Sequence variants of a minibinder against a MobB domain-containing protein

A leucine on a short helix of the target offers a hydrophobic surface near an aspartate and a glutamate, giving the site both nonpolar and acidic character. The target is a molybdopterin-guanine dinucleotide biosynthesis protein B (MobB) domain-containing protein from Fictibacillus. All structures and binding effects described here are computed, and none has been measured.

Target sequence: MGSSIKIQIVGYKNSGKTTLIADLLQAAAADGLRAGTLKHHGHGGKIAFQDENSDTGIHRSSGAIVSGVQGEDTFQLCLDQPVSFSGLVRLYEPLELDLLLIEGFKEEQLPRVVLLKHDGDVQLLLSSTHVLLVIIWPSVSAELIPRVYPVYRLNEKEQYIDFLKDWMKGMST

Starting binder, 74 residues: SEEEIERMFESEARKILKEEGIEPKSIEIKFIHEAENGLIAQAIVETDEEDLFLLMRYNFKTKEISYEIFEIED

Here is the predicted structure of the unmutated complex.
């Protein structure tokens, strides 16, 4: 059973997703919450692992589809095969996190924050089924956002962080 | 009525696309909502080459429509 709160952070390229995730991680850490992240690689293709010239890199080049290395206080796991979204989320379950922040995966249906940088980005709302709030850049006309959604401007960081913290508290009781 | 408003936006969308030289396979009005001084309509337009996102603004006072056309992004 998944006990962690999961929030998607959705937006097109350069819409501020990573900055928001960093801000949320800092807020979560200040509250003593254990948080993790998961990101969809938007351009496709293989990601580069940092251990290609090490023992674990040799393990994978020799045929291992997964390799792990345990340091004193750190662990690194490299998985060289496709995994479904649900499979990726299950990999986090043994860690018993309080919060999992998911950057992208727009086709999934978890609660989400939507970042809009241009007026045309409002199209993301058409495919969104559980919108917690919308954050808009100064270039976005606020009238384009249906009134049912909570809307914040990019410079209202304290307000939208507080909104999300309150929402998370309601979920965890 | 809501049906009359949707038909108005469908008609305006066809006029816009014709003026822009775009041949639609289909036009679907996905959402209409009220703004301070008018109505906003969001539409998906299928074409042979690419799907498009069409924003339309109807102004209550002038009774004119302005618009923007965008590519659908993944």
């Amino acid at each position: 059973m998944g006990s962690s709160i999961k929030i998607q952070i959705v937006g097109y390229k350069n819409s501020g997703k990573t900055t928001l995730i960093a801000d949320l991680l800092q807020a979560a850490a200040a509250d003593g919450l254990r948080a993790g992240t998961l990101k969809h690689h938007g351009h496709g293709g293989k990601i580069a692992f940092q251990d290609e010239n090490s023992d674990t890199g040799i393990h994978r080049s020799s045929g291992a589809i997964v390799s792990g290395v345990q340091g004193e206080d750190t662990f690194q796991l490299c998985l060289d095969q496709p995994v479904s979204f649900s499979g990726l989320v299950r990999l986090y379950e043994p860690l018993e996190l309080d919060l999992l922040l998911i950057e992208g995966f727009k086709e999934e249906q978890l609660p989400r924050v939507v970042l809009l940088k241009h007026d045309g980005d409002v199209q993301l709302l058409l495919s969104s089924t559980h919108v917690l709030l919308v954050i808009i850049w100064p270039s976005v006309s606020a009238e384009l956002i249906p009134r049912v959604y909570p809307v914040y401007r990019l410079n209202e960081k304290e307000q939208y962080i507080d909104f999300l913290k309150d929402w998370m508290k309601g979920m965890s009781t | 009525s809501e049906e009359e408003i949707e038909r108005m936006f469908e008609s305006e969308a066809r006029k816009i696309l014709k003026e822009e030289g775009i041949e639609p396979k289909s036009i679907e009005i996905k959402f209409i909502h009220e703004a301070e001084n008018g109505l906003i309509a969001q539409a998906i337009v299928e074409t042979d080459e690419e799907d498009l996102f069409l924003l339309m603004r109807y102004n209550f006072k002038t009774k004119e429509i302005s618009y923007e056309i965008f590519e659908i992004e993944d």

The binder meets the site with a four-stranded sheet and its C-terminal loop. Each design is made from, and compared with, the best sequence so far, called the baseline. Mutations always refer to the binder.

(1) K30L/E68L/I72V/D74E ranks far lower than the starting binder, and the calculation finds no reliable bound arrangement. In the baseline, Lys30 on strand 1 rests against target Leu126, Glu68 on strand 4 lies near the similarly charged target Asp119, and loop residues Ile72 and Asp74 reach target Gln123 and Lys106, respectively. Removing the potential acid–acid repulsion is not enough in this combination.

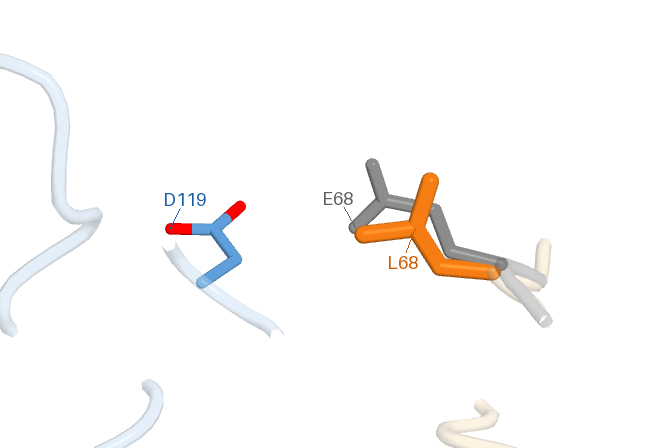
E68L near target Asp119, overlaid on the earlier pose, with the old side chain gray, the new one orange and target residues blue. The close-ups each come from a single predicted structure, whose polar contacts are dashed; only those that persist from model to model count as bonds in the text.

(2) Q42I/D74E is predicted to bind much more weakly, again without a dependable pose. Gln42 on strand 2 ordinarily lies against target Leu126, and the Asp74 backbone hydrogen-bonds to target Lys106. Isoleucine might seem a natural partner for leucine, but its short, branched shape may fit poorly here. D74E, shared with design 1, could equally be responsible.

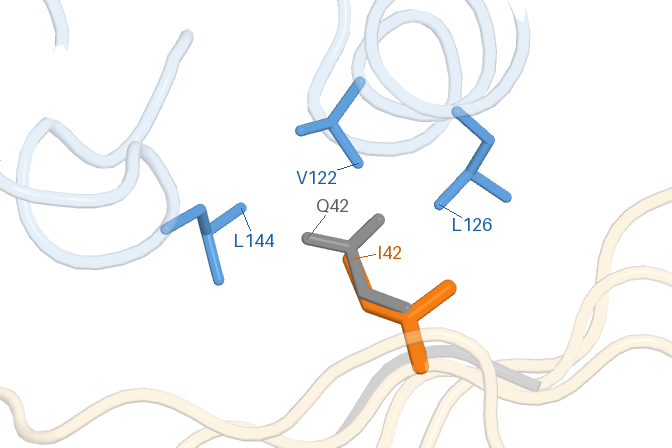
Q42I with target Val122, Leu126 and Leu144.

(3) I72V alone is expected to be a stronger binder and becomes the baseline. Both isoleucine and the smaller valine only graze target Gln123 from the C-terminal loop, so the contacts do not explain the gain. The result does suggest that the loss in design 1 comes from its other mutations.

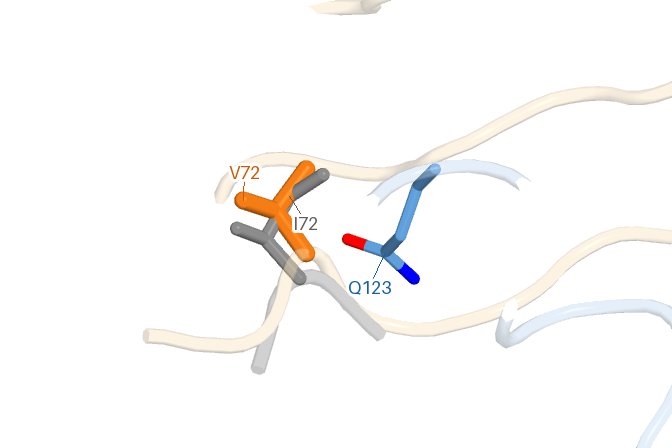
I72V beside target Gln123.

(4) The calculation strongly disfavors K30I/R57N, which docks in a different pose. Arg57 on strand 3 forms salt bridges with target Asp119 and Glu143, whereas Asn57 hydrogen-bonds to the backbone of target Arg147 and Val148. Residue 30 leaves target Leu126 and merely brushes Gly170 and Met171. A short, neutral amide cannot replace arginine between these carboxylates, which plausibly releases the binder, although K30I may contribute.

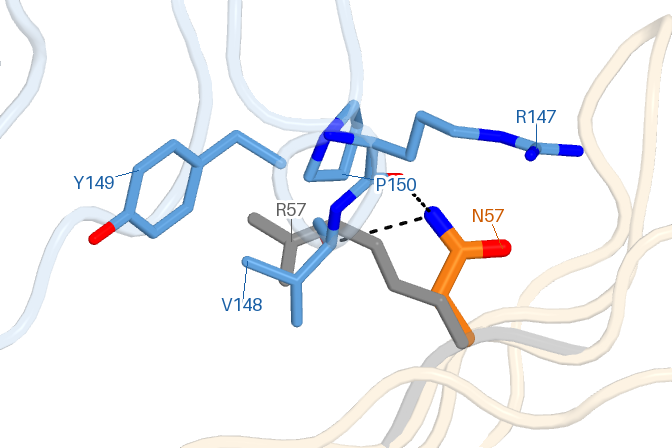
R57N with target Arg147, Val148, Tyr149 and Pro150, the old binder superposed on the new pose.

(5) K30Q/H33E/F53L/E71D ranks far below the baseline and yields no trustworthy complex. His33 on strand 1 normally covers target Leu144, Ile145 and Pro146 and hydrogen-bonds to the Glu143 backbone, while Phe53 on strand 3 spans target Gly120, Val122, Gln123 and Leu126. An acid near Glu143 and a smaller residue against the helix are both plausible liabilities. Their effects cannot be separated from changes at Lys30, which touches target Leu126, and Glu71, whose backbone binds target Gln123.

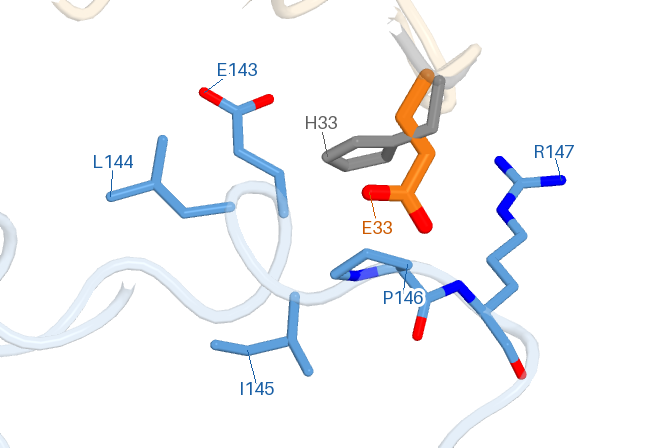
H33E overlaid on the earlier pose, with target residues Glu143 through Arg147.

(6) Q42W/E73Q is predicted to bind more tightly, and both mutations carry forward. Where Gln42 meets only target Leu126, Trp42 lies against Val122, Leu125, Leu126 and Pro146, its broad indole suiting this nonpolar patch. In the loop, Gln73 keeps the contact with target Tyr12 and the backbone hydrogen bond to Gln123, adds packing against Gln123, and removes a negative charge near target Asp121. The gain comes despite loss of the bond between binder Asp74 and target Lys106.

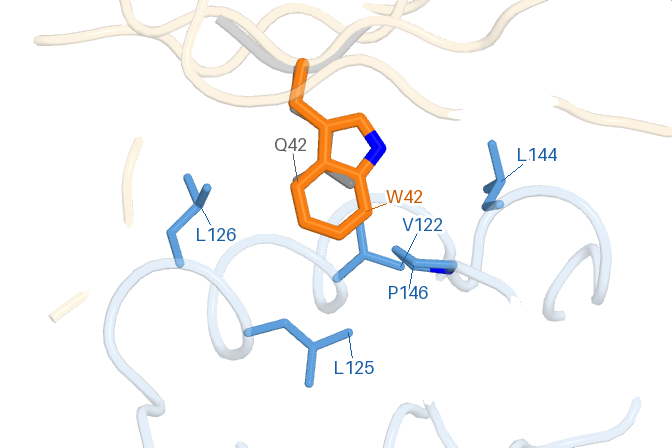
Q42W among target Val122, Leu125, Leu126, Leu144 and Pro146.

(7) F70I/E71M is expected to be a much weaker binder, and no convincing pose emerges. On strand 4 of the baseline, Phe70 lies over target Asp119 and Gly120, and the Glu71 backbone hydrogen-bonds to target Gln123. Glycine leaves a helix backbone exposed, a surface that a flat ring may cover better than isoleucine. Methionine could in principle retain the backbone bond, making F70I the likelier cause, though this pair does not isolate it.

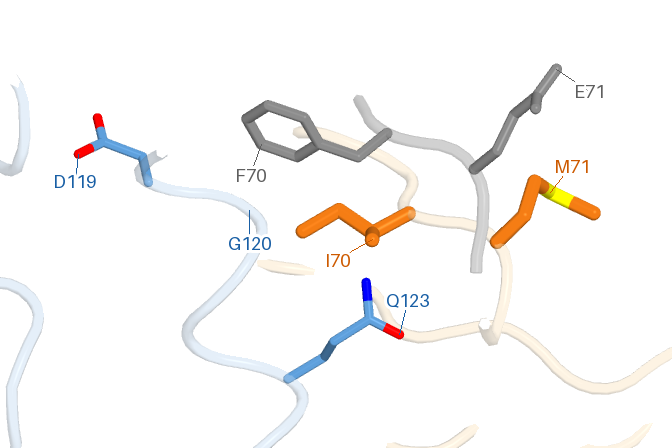
F70I and E71M with target Asp119, Gly120 and Gln123.

(8) H33S/W42I/F53W/L55F is heavily disfavored by the calculation, with no well-defined complex. Serine and isoleucine shrink the side chains that cover target Pro146 and its neighbors. On strand 3, meanwhile, larger rings replace Phe53, against the target helix, and Leu55, against target Asp119, Val122 and Leu144. The combination may leave a gap in one place and crowd another.

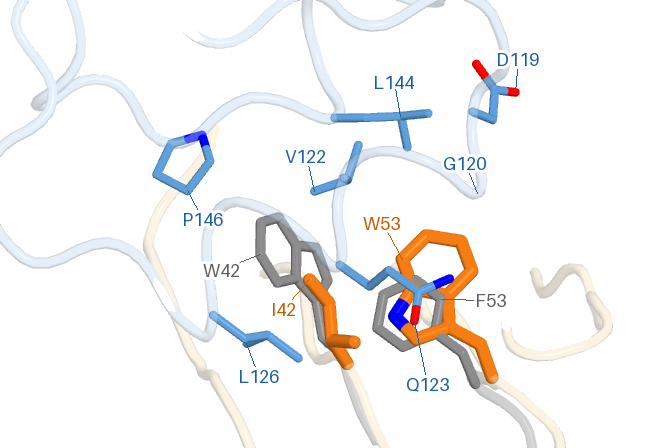
F53W and W42I with target residues including Gly120, Val122, Gln123, Leu126 and Pro146.

(9) K25L/F31V/L55I/D74N ranks higher and is adopted as the baseline. Residue 25 on strand 1 makes no persistent target contact in either form. On the same strand, Phe31 rests on target Leu126, whereas Val31 only skims Leu126 and Pro146. Ile55 retains target Asp119 and Leu144 but loses Val122, and residue 74 remains marginal near target Tyr12 and Lys106. These contacts do not account for the gain; the preference of valine and isoleucine for strands is one possible explanation.

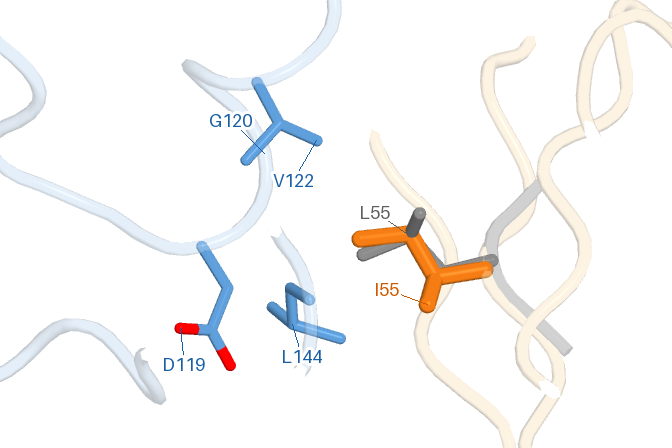
L55I with target Asp119, Gly120, Val122 and Leu144.

(10) With E6K/E68Q/Q73E/N74D, the ranking is essentially unchanged, and the baseline is kept. Gln68 replaces a like-charge encounter with a hydrogen bond to target Asp119, and Asp74 regains the backbone bond to target Lys106. Glu73 makes the same contacts as glutamine, while residue 6, on the binder's helix, stays clear of the target. The added bonds bring no net benefit. Tolerance of Glu73 hints that Trp42 drives the gain in design 6, although compensation here is possible.

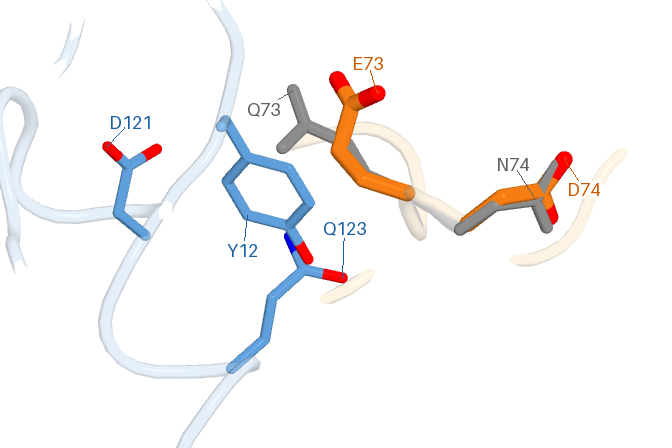
Q73E and N74D with target Tyr12, Asp121 and Gln123.

(11) For H33N/W42E/F53Y/Q73K, binding is predicted to be far weaker, and the binder cannot be placed with confidence. Baseline Trp42 both covers the nonpolar patch and hydrogen-bonds to the backbone of target Leu144; glutamate lacks its ring and its hydrogen-bond donor. Asn33 offers less surface to target Pro146, Tyr53 brings a hydroxyl to a closely packed position, and Lys73 adds charge near target Tyr12. W42E is a strong suspect but is not tested alone.

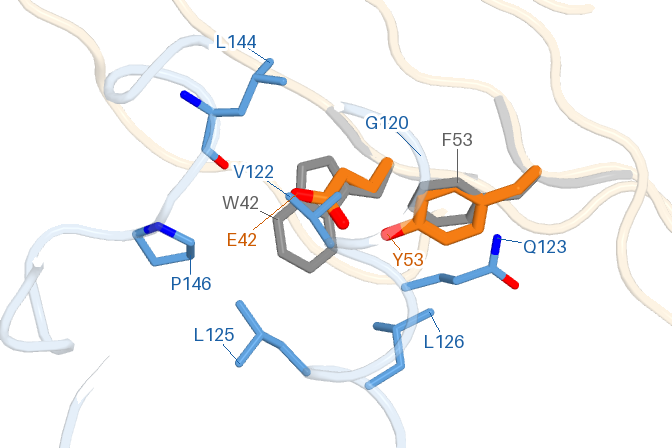
W42E and F53Y overlaid on the earlier pose, with target residues including Val122, Leu125, Leu126, Leu144 and Pro146.

(12) K30E/V31Q/E68P/F70I ranks much lower. Glu30 still meets target Leu126 and Gln31 settles against Pro146, but Pro68 and Ile70 lose steady contact around target Asp119 and Gly120. Binder Ile69 now touches Asp119, while Ile55 shifts from Asp119 to Val122, Phe53 leaves Gly120, and His33 trades packing on Leu144 for a bond to the Glu143 backbone. Proline, lacking a backbone NH, may distort strand 4, and F70I again accompanies a large loss.

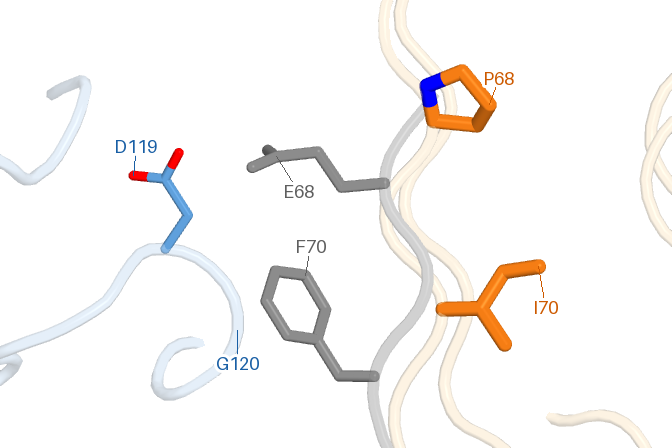
F70I and E68P with target Asp119 and Gly120.

(13) The calculation disfavors I44V/I55A/E68N/E71D by a wide margin. Every mutation shortens a side chain. Val44 on strand 2 scarcely reaches target Leu126, Ala55 loses target Asp119 and only grazes Leu144, and Asn68 also disengages from Asp119. Asp71 preserves the backbone bond to target Gln123, but binder Phe53 loses target Gly120. Thinner packing across the sheet probably explains the decline.

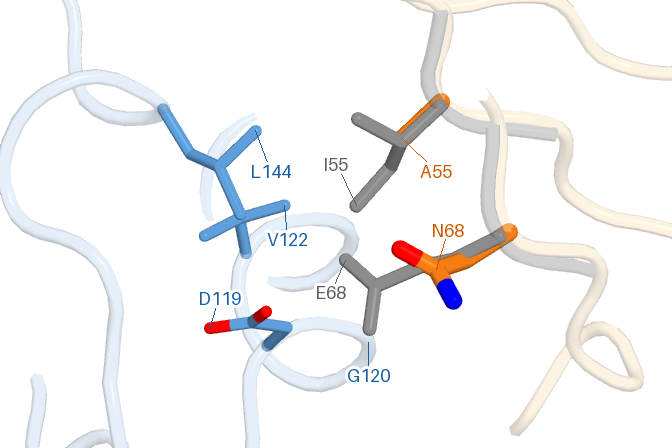
I55A and E68N with target Asp119, Gly120, Val122 and Leu144.

(14) A35N by itself is expected to be a far weaker binder. Ala35 on strand 1 sits against target Glu143, whereas asparagine makes no lasting contact. The disturbance spreads along the strand: His33 loses both its packing and its hydrogen bond with target Leu144, Lys30 leaves target Leu126, and Ile32 comes to rest on target Ile145 and Pro146. The larger, polar side chain appears not to fit where the methyl group does.

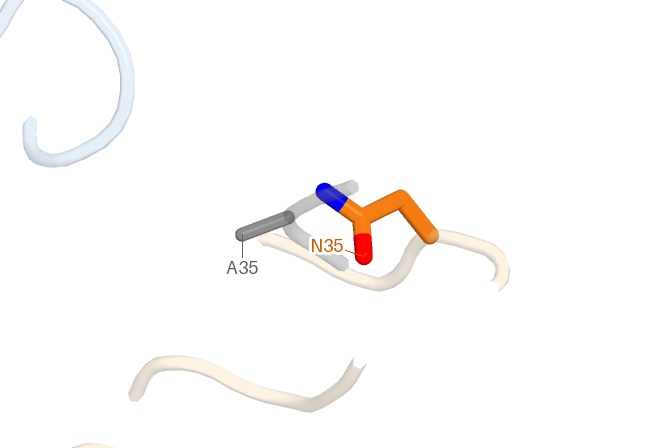
A35N with the old binder superposed on the new pose and no target residue near enough to draw.

(15) V31I/E68D ranks about level with the baseline and is not carried forward. Ile31 makes firmer contact with target Leu126 than valine does. Asp68 remains a like charge near target Asp119 but no longer packs against it, and binder Arg57 loses its salt bridge to target Glu143. Small gains and losses may cancel.

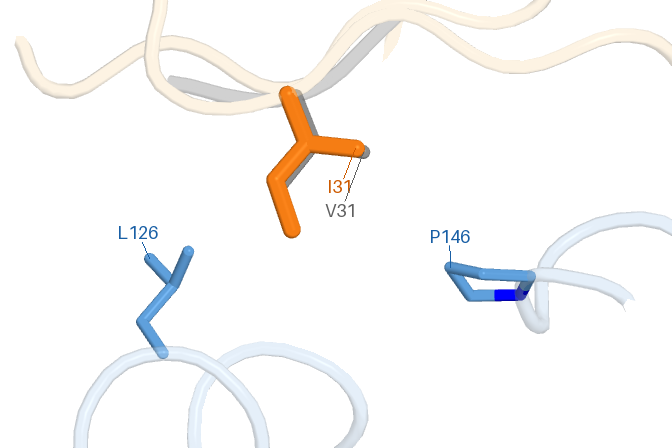
V31I with target Leu126 and Pro146.

The best sequence is design 9, carrying K25L/F31V/Q42W/L55I/I72V/E73Q/D74N. It ranks far above the starting binder, and its interface is predicted with confidence.

Final binder: SEEEIERMFESEARKILKEEGIEPLSIEIKVIHEAENGLIAWAIVETDEEDLFLIMRYNFKTKEISYEIFEVQN

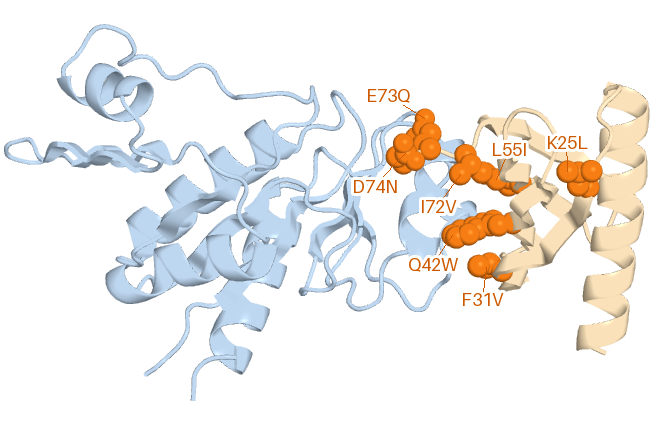
The final complex, with the target pale blue, the binder pale orange and side chains differing from the start as orange spheres.

Against this target, the predictions favor a sheet that covers the nonpolar surface from Val122 to Pro146 while pairing the neighboring acids. The central binder residues are Trp42, against target Val122, Leu125, Leu126 and Pro146; His33, along Leu144 to Pro146; and Phe53 and Phe70, whose flat rings flank Gly120. Medium aliphatic residues at binder positions 40, 44 and 55 complete the packing, and Lys30 rests on Leu126. Arg57 supplies positive charge to target Asp119 and Glu143, position 35 appears to need a small residue such as alanine, and valine is preferred to isoleucine at 72. Binder residues 71 and 73 hold target Gln123 through their backbones.

The calculations disfavor asparagine at 35, along with combinations that replace the central rings, shorten the aliphatic residues, remove Arg57 or put proline in strand 4. Conservative changes at 31, 68 and 73 appear tolerated. Most of these preferences are inferred from grouped mutations; only I72V and A35N are tested singly.